The target is bacterial N5-carboxyaminoimidazole ribonucleotide mutase.

Target sequence: MSDTSAPRVGIIMGSLSDWETMQNASATLEALGVACETKVVSAHRTPDLLFDYAAKAESRGLEVIIAGAGGAAHLPGMCAAKTLLPVLGVPVESKVLRGVDSLLSIVQMPAGVPVATFAIGKAGAINAALFAAQILARRDPAVRAALARHRDDQTRSVLDRPDPRGTSS

Starting minibinder sequence: HFDLLFLFSGDYNSEGIYELADFLFQEIVENIPPDEYDEVLEEVEEKIEEYKESAEFGFMPEWNQFMVDMLENMYDRLEAMIEEERQ

Predicted starting complex, target first:
């Protein structure tokens, strides 16, 4: 019922295998009440689709794009080259190189075309979504309140387990 | 073994990142379990082709060429490790 409004954040990924990681971004935004869309767009196999997506994103009402990719992870950078919207890059863990190649392929963008780059894997997907919400919150009090509640829930969770060892006193 | 942590404490330029990447990738290869050698060799071949296509596409060509060169070295090292295991 909620979230029948137009999406504000686009979540794109290079292949369906990235969804296990990238669904964490979607879930985080949904929990904050931020409308988002998800799409598989291969930089390598469907570059025209990627360029069209990026070029039209702002006019479609998107405010932020979260892009996840593994290996030769050029999806975030190629997206960022075609839009003025903020692009948040999530390096997806890869076989053999464990996402280090993903990270370096994203973060080592040449000067002039930035991608804000997050941690490898699930944590990066969550933090990219939180960062997207922070961008929106600058002009959206409802998103700001949702973030504040999210932060309070984290604090309460830590206070409920003050001793990580679980030692009885 | 903690000397790598101190390398990140100063100004580290892009050339240093390439050297760090090469070191990390060589360490990955040297720690592959022998029963995974054939699977990893196949995956490295696939990655070589992926980065070659990316380099020809023209996006970040220096990084992609570095990755091709490094992955080809990993391939050669794995072949040597497979031969050593057979002896």
């Amino acid at each position: 019922m909620s979230d029948t409004s137009a999406p504000r954040v686009g979540i794109i990924m290079g292949s369906l295998s990235d969804w296990e990681t990238m669904q964490n971004a979607s879930a985080t935004l949904e929990a904050l009440g931020v409308a988002c869309e998800t799409k598989v767009v291969s930089a390598h196999r469907t570059p025209d689709l990627l360029f069209d997506y990026a070029a039209k994103a702002e006019s479609r009402g998107l405010e932020v794009i979260i892009a996840g990719a593994g290996g030769a992870a050029h999806l975030p950078g190629m997206c960022a080259a075609k839009t003025l919207l903020p692009v948040l890059g999530v390096p997806v863990e890869s076989k053999v190189l464990r996402g280090v190649d993903s990270l370096l392929s994203i973060v080592q963008m040449p000067a002039g075309v930035p991608v804000a780059t997050f941690a490898i894997g699930k944590a990066g997907a969550i933090n990219a979504a939180l960062f997207a919400a922070q961008i929106l919150a600058r002009r959206d009090p409802a998103v700001r309140a949702a973030l504040a509640r999210h932060r309070d829930d984290q604090t309460r969770s830590v206070l409920d387990r003050p001793d990580p060892r679980g030692t009885s006193s | 073994h903690f000397d790598l942590l101190f390398l990140f404490s100063g100004d580290y330029n892009s050339e240093g990142i390439y050297e760090l990447a090469d070191f990390l990738f060589q360490e990955i290869v040297e720690n592959i379990p022998p029963d995974e050698y054939d699977e990893v060799l196949e995956e490295v071949e696939e990655k070589i082709e992926e980065y070659k296509e990316s380099a020809e596409f023209g996006f970040m060509p220096e990084w992609n060429q570095f990755m091709v060169d490094m992955l080809e070295n990993m391939y050669d090292r794995l072949e040597a490790m497979i031969e050593e295991e057979r002896q």

All structures and binding outcomes here are computational predictions, and none comes from an assay.

The first mutant changes binder Trp63 to Tyr, in helix 3, where the tryptophan packs against target Leu104 and Ser105 and hydrogen bonds to that serine. The calculation favors the mutant, which becomes the parent sequence. Tyrosine keeps those interactions, adds a hydrogen bond to the Ser105 backbone and reaches target His74. Nearby, binder Tyr51 trades its hydrogen bonds with target Ala72 and Asp101 for one with Ser105. A smaller ring tipped with a hydroxyl probably suits this partly polar site.

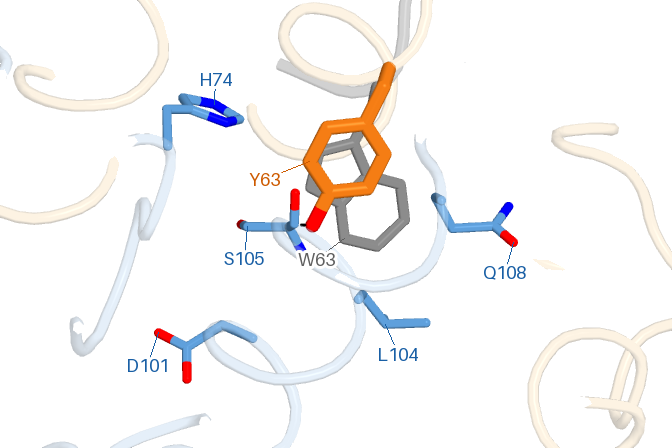
Trp63 to Tyr near target His74, Leu104 and Ser105, with the old side chain in gray, the new one in orange and target residues in blue. Here and below, any dashes link polar atoms that lie close in one sampled model; only those that persist from model to model count as bonds in the text.

Binder Lys47 to Arg alters a helix 2 residue that forms a salt bridge with target Asp101, lies against Leu97 and hydrogen bonds to the Lys95 backbone. This mutant scores below the parent sequence and is dropped. Arginine retains the salt bridge but touches target Gly71 in place of Lys95 and Leu97. Positive charge alone seems insufficient, and the slimmer lysine may fit better along this target loop.

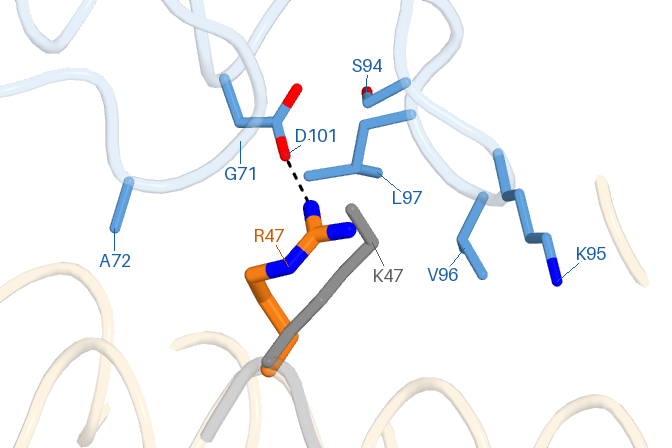
Lys47 to Arg, shown with target Gly71, Lys95, Leu97 and Asp101.

The next mutant combines binder Leu5 to Asn with Asn64 to Gln. Leu5 is a loop residue with no lasting target contact, while Asn64, in helix 3, packs against and hydrogen bonds to target His74. The pair comes out far behind in the prediction and is discarded. No reliable bound arrangement emerges. A longer side chain could misplace the amide that meets His74, but the loop mutation may also be responsible.

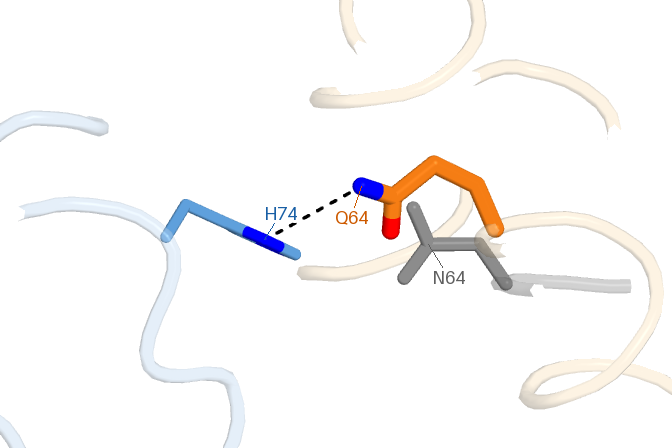
Asn64 to Gln beside target His74.

In helix 1, binder Glu27 to Asp shortens an acidic side chain that has no consistent partner on the target. Predicted affinity is higher, and the mutation joins Tyr63 in the parent sequence. Aspartate forms a salt bridge with target Arg98, perhaps because its shorter, less flexible side chain holds the charge in a better place. Binder Leu24 also gains contact with target Val100, and the backbone of binder Leu7 hydrogen bonds to target Gln108.

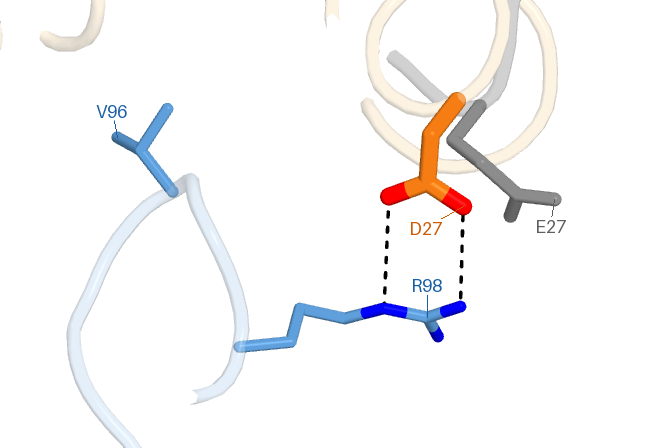
Glu27 to Asp with target Val96 and Arg98.

Binder Glu50 to Tyr, in helix 2, is paired with Met74 to Phe, in helix 3. The glutamate only grazes target Ala72, and the methionine rests on target Leu97. This mutant is strongly disfavored by the calculation and is not kept. Tyr50 reaches target His44, but Phe74 makes no stable target contact, and binder Tyr12 and Phe57 lose their interactions with target Gln108 and Met78, respectively. A rigid ring may be unable to follow methionine's path to Leu97, although either mutation could cause the decline.

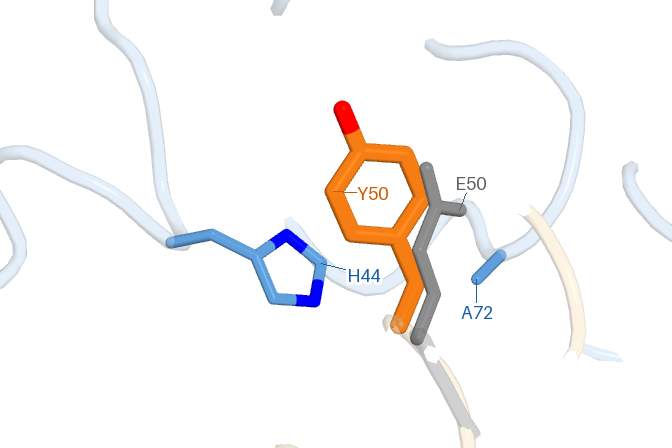
Glu50 to Tyr with target His44 and Ala72.

Another mutant makes the binder mutations Ile28 to Leu and Phe59 to His. Ile28 packs on target Val96 from helix 1, and Phe59 sits in a loop against target His74, Gly77, Met78 and Met109. The result is far inferior by the score, so the parent sequence stands. Leu28 only brushes Val96, while His59 has the same neighbors as the phenylalanine. A polar ring is plausibly a poor match for a methionine-rich patch, and looser packing on Val96 may add to the cost.

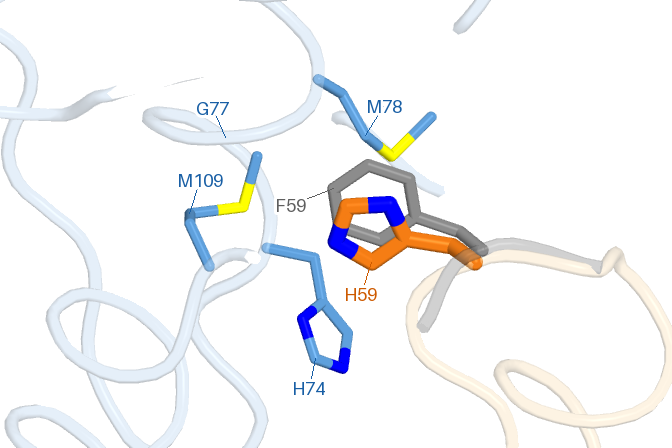
Phe59 to His among target His74, Gly77, Met78 and Met109.

Binder Leu24 to Phe enlarges a helix 1 side chain that lies against target Leu97 and Val100. Predicted affinity falls, and leucine is retained. The ring keeps only Val100. Although binder Phe25 and Ile28 gain hydrophobic contacts, the salt bridge from binder Asp27 to target Arg98 disappears, as do the hydrogen bonds from binder Leu7 and Tyr12 to target Gln108. The extra bulk appears to shift how helix 1 sits, at the expense of polar interactions.

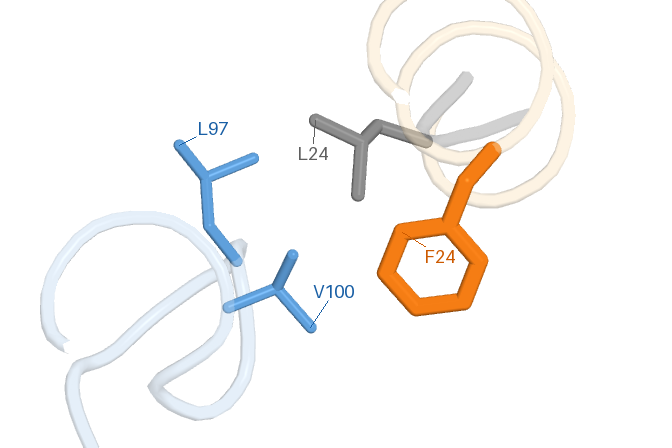
Leu24 to Phe beside target Leu97 and Val100.

Binder Tyr12 to Ser changes a loop residue that hydrogen bonds to target Gln108. The mutant comes out behind the parent sequence in the prediction and is set aside. Serine has no steady contact with the target, and the backbone hydrogen bond from binder Leu7 to Gln108 is also lost. Both side chains carry a hydroxyl, so tyrosine's reach is probably what matters.

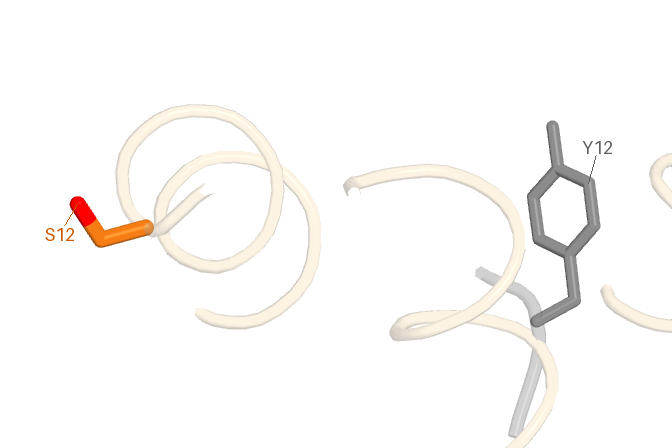
Tyr12 to Ser, with the old binder overlaid on the new pose and no target residue near enough to draw.

Binder Lys47 to Glu and Tyr63 to Ala are tested together. The lysine engages target Lys95, Leu97 and Asp101, and the tyrosine contacts target His74, Leu104, Ser105 and Gln108. The calculation disfavors the combination, and both parent residues stay. Glu47 puts a negative charge close to Asp101, and Ala63 no longer holds on to the target. New contacts from binder helix 2 to target His44 and His74 evidently do not compensate. Charge repulsion and the missing ring are both likely costs, but their shares cannot be separated.

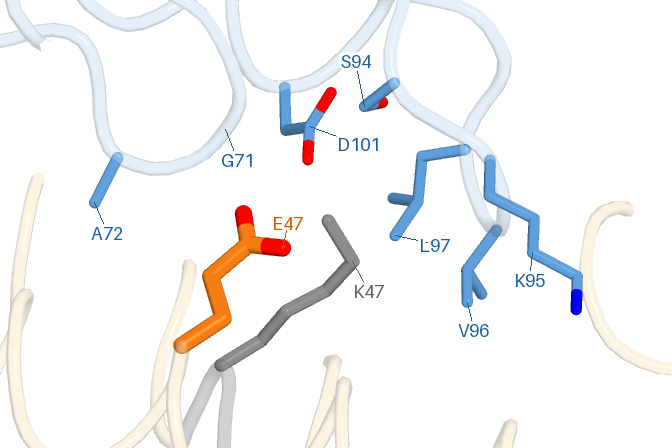
Lys47 to Glu, shown with target Gly71, Lys95, Leu97 and Asp101.

In helix 2, binder Val40 to Leu accompanies Lys47 to Arg. Val40 packs against target Val96, next to the Lys95 and Leu97 that binder Lys47 contacts. This mutant scores far below the parent sequence and is abandoned. Leu40 hardly meets Val96, and Arg47 touches target Gly71, this time without a salt bridge to Asp101. Binder Ile28 also loses Val96, though binder Val44 picks it up. The drop exceeds that of Arg47 alone in an earlier parent sequence, which suggests that Leu40 further disturbs the fit.

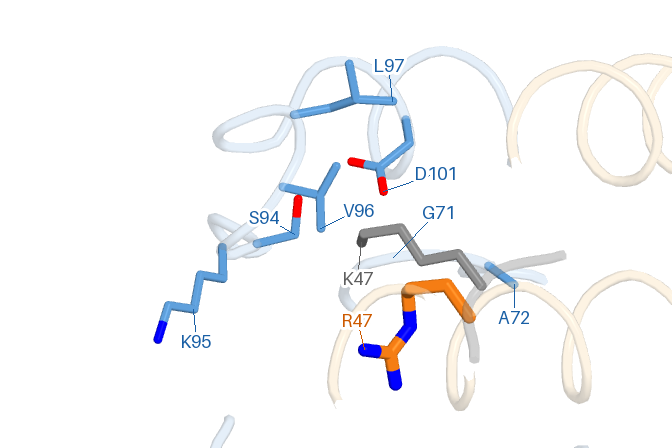
Lys47 to Arg in the mutant that also carries Leu40, with target Gly71, Val96 and Asp101.

Binder Glu39 to Asp shortens a helix 2 residue that makes no regular target contact. Predicted affinity is essentially unchanged, and the mutation is not carried forward. Aspartate finds no partner either, so preserving the charge away from the interface seems to matter little.

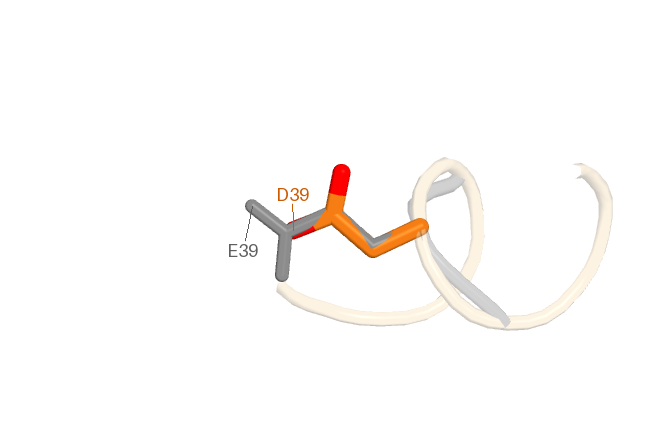
Glu39 to Asp, with no target residue close enough to show.

Binder Ile32 to His is combined with Ser54 to Tyr. Ile32, in a loop, lightly touches target Val96, and Ser54, in helix 2, hydrogen bonds to target His44. The mutant is superior by the score, and both mutations enter the parent sequence. His32 remains at the fringe of Val96, whereas Tyr54 packs against target Ala72 and His74. Binder Glu53 takes over hydrogen bonding to His44, and binder Glu50 and Asn64 pack on Ala72 and His74, respectively. The contacts point to the added ring filling space, but neither mutation is tested alone.

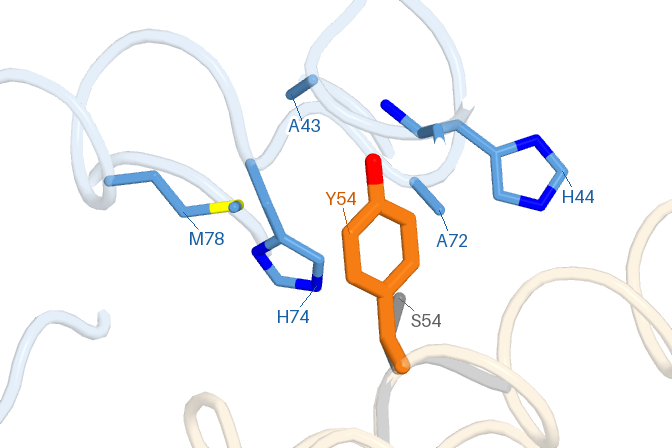
Ser54 to Tyr with target His44, Ala72 and His74.

The following mutant carries binder Phe2 to Leu, in a loop near the N terminus, along with Glu39 to Asp. Neither original residue has a persistent target contact. It scores about level with the parent sequence, which is left as it is. The replacements also stay clear of the target, consistent with both positions contributing little to the modelled interface.

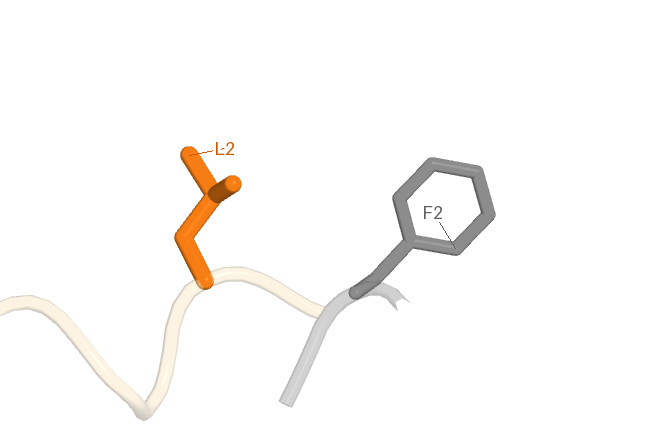
Phe2 to Leu, with the old binder superimposed on the new pose and no target residue within drawing range.

Binder Tyr51 to His comes with Leu71 to Phe. From helix 2, Tyr51 packs on target Ala72 and hydrogen bonds to Ser105 and the Gly71 backbone, while binder Leu71, in helix 3, just skims target Leu97. Predicted affinity is lower, and neither mutation is adopted. Phe71 packs against Leu97, but His51 keeps only the Ala72 contact, and binder Leu24 loses target Val100. Histidine is probably too short to span tyrosine's partners, though crowding by Phe71 may contribute.

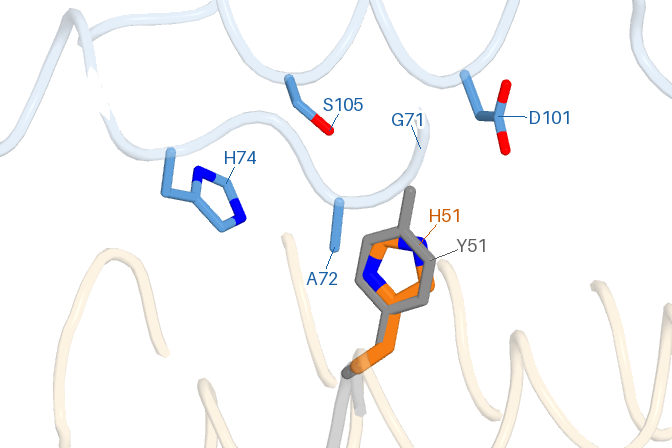
Tyr51 to His with target Gly71, Ala72 and Ser105.

Binder Leu20 to Tyr is paired with Asn64 to Ser. Leu20 rests on target Leu104 from helix 1, and Asn64 packs against and hydrogen bonds to target His74. The mutant falls far behind in the prediction and is rejected. Its placement on the target is too uncertain to assign contacts. Tyrosine may crowd Leu104, or serine may fall short of His74. Both mutants that replace Asn64 lose a dependable pose, but each also carries another mutation.

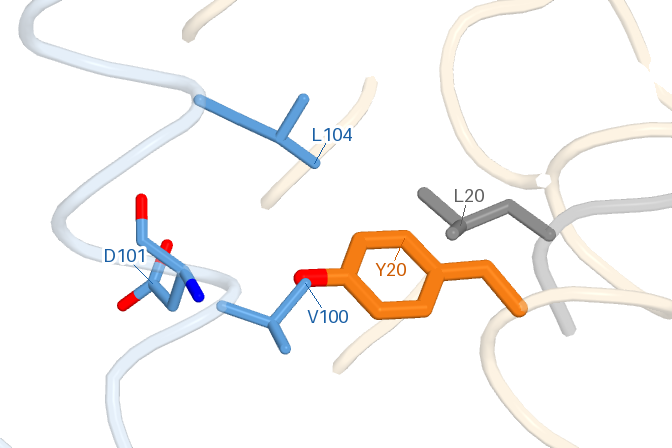
Leu20 to Tyr near target Val100, Asp101 and Leu104.

The best design overall carries Glu27 to Asp, Ile32 to His, Ser54 to Tyr and Trp63 to Tyr. It scores far above the starting minibinder, and its interface is predicted with confidence.

Final sequence: HFDLLFLFSGDYNSEGIYELADFLFQDIVENHPPDEYDEVLEEVEEKIEEYKEYAEFGFMPEYNQFMVDMLENMYDRLEAMIEEERQ

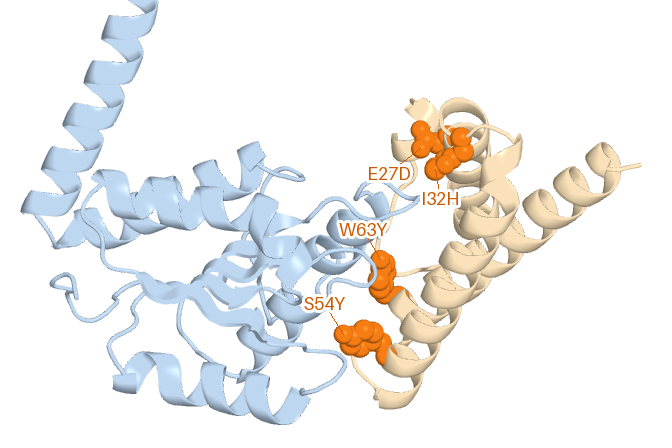
The whole final complex, with the target in pale blue, the binder in pale orange and side chains that differ from the start as orange spheres.

Against this target, the predictions favor aromatic side chains around target Ala72, His74, Met78 and Ser105. Tyrosines at binder positions 51 and 63 combine packing with hydrogen bonds to Ser105, Tyr54 covers Ala72 and His74, and Phe57 and Phe59 meet the methionine patch. The hydrophobic stretch of target Val96, Leu97, Val100 and Leu104 is matched by aliphatic binder residues: Leu20, Leu24, Ile28 and Val40. Polar contacts appear to depend on length as well as chemistry, with binder Lys47 facing target Asp101, Asp27 facing Arg98, Tyr12 reaching Gln108 and, less certainly, Asn64 meeting His74.

On the binder, the predictions argue against arginine at 47, phenylalanine at 24 and serine at 12. Evidence from paired mutations also cautions against an acid at 47, histidine at 51 or 59, leucine at 28 or 40, and removing the ring at 63 or replacing Asn64. Conservative changes at binder positions 2 and 39 make little predicted difference.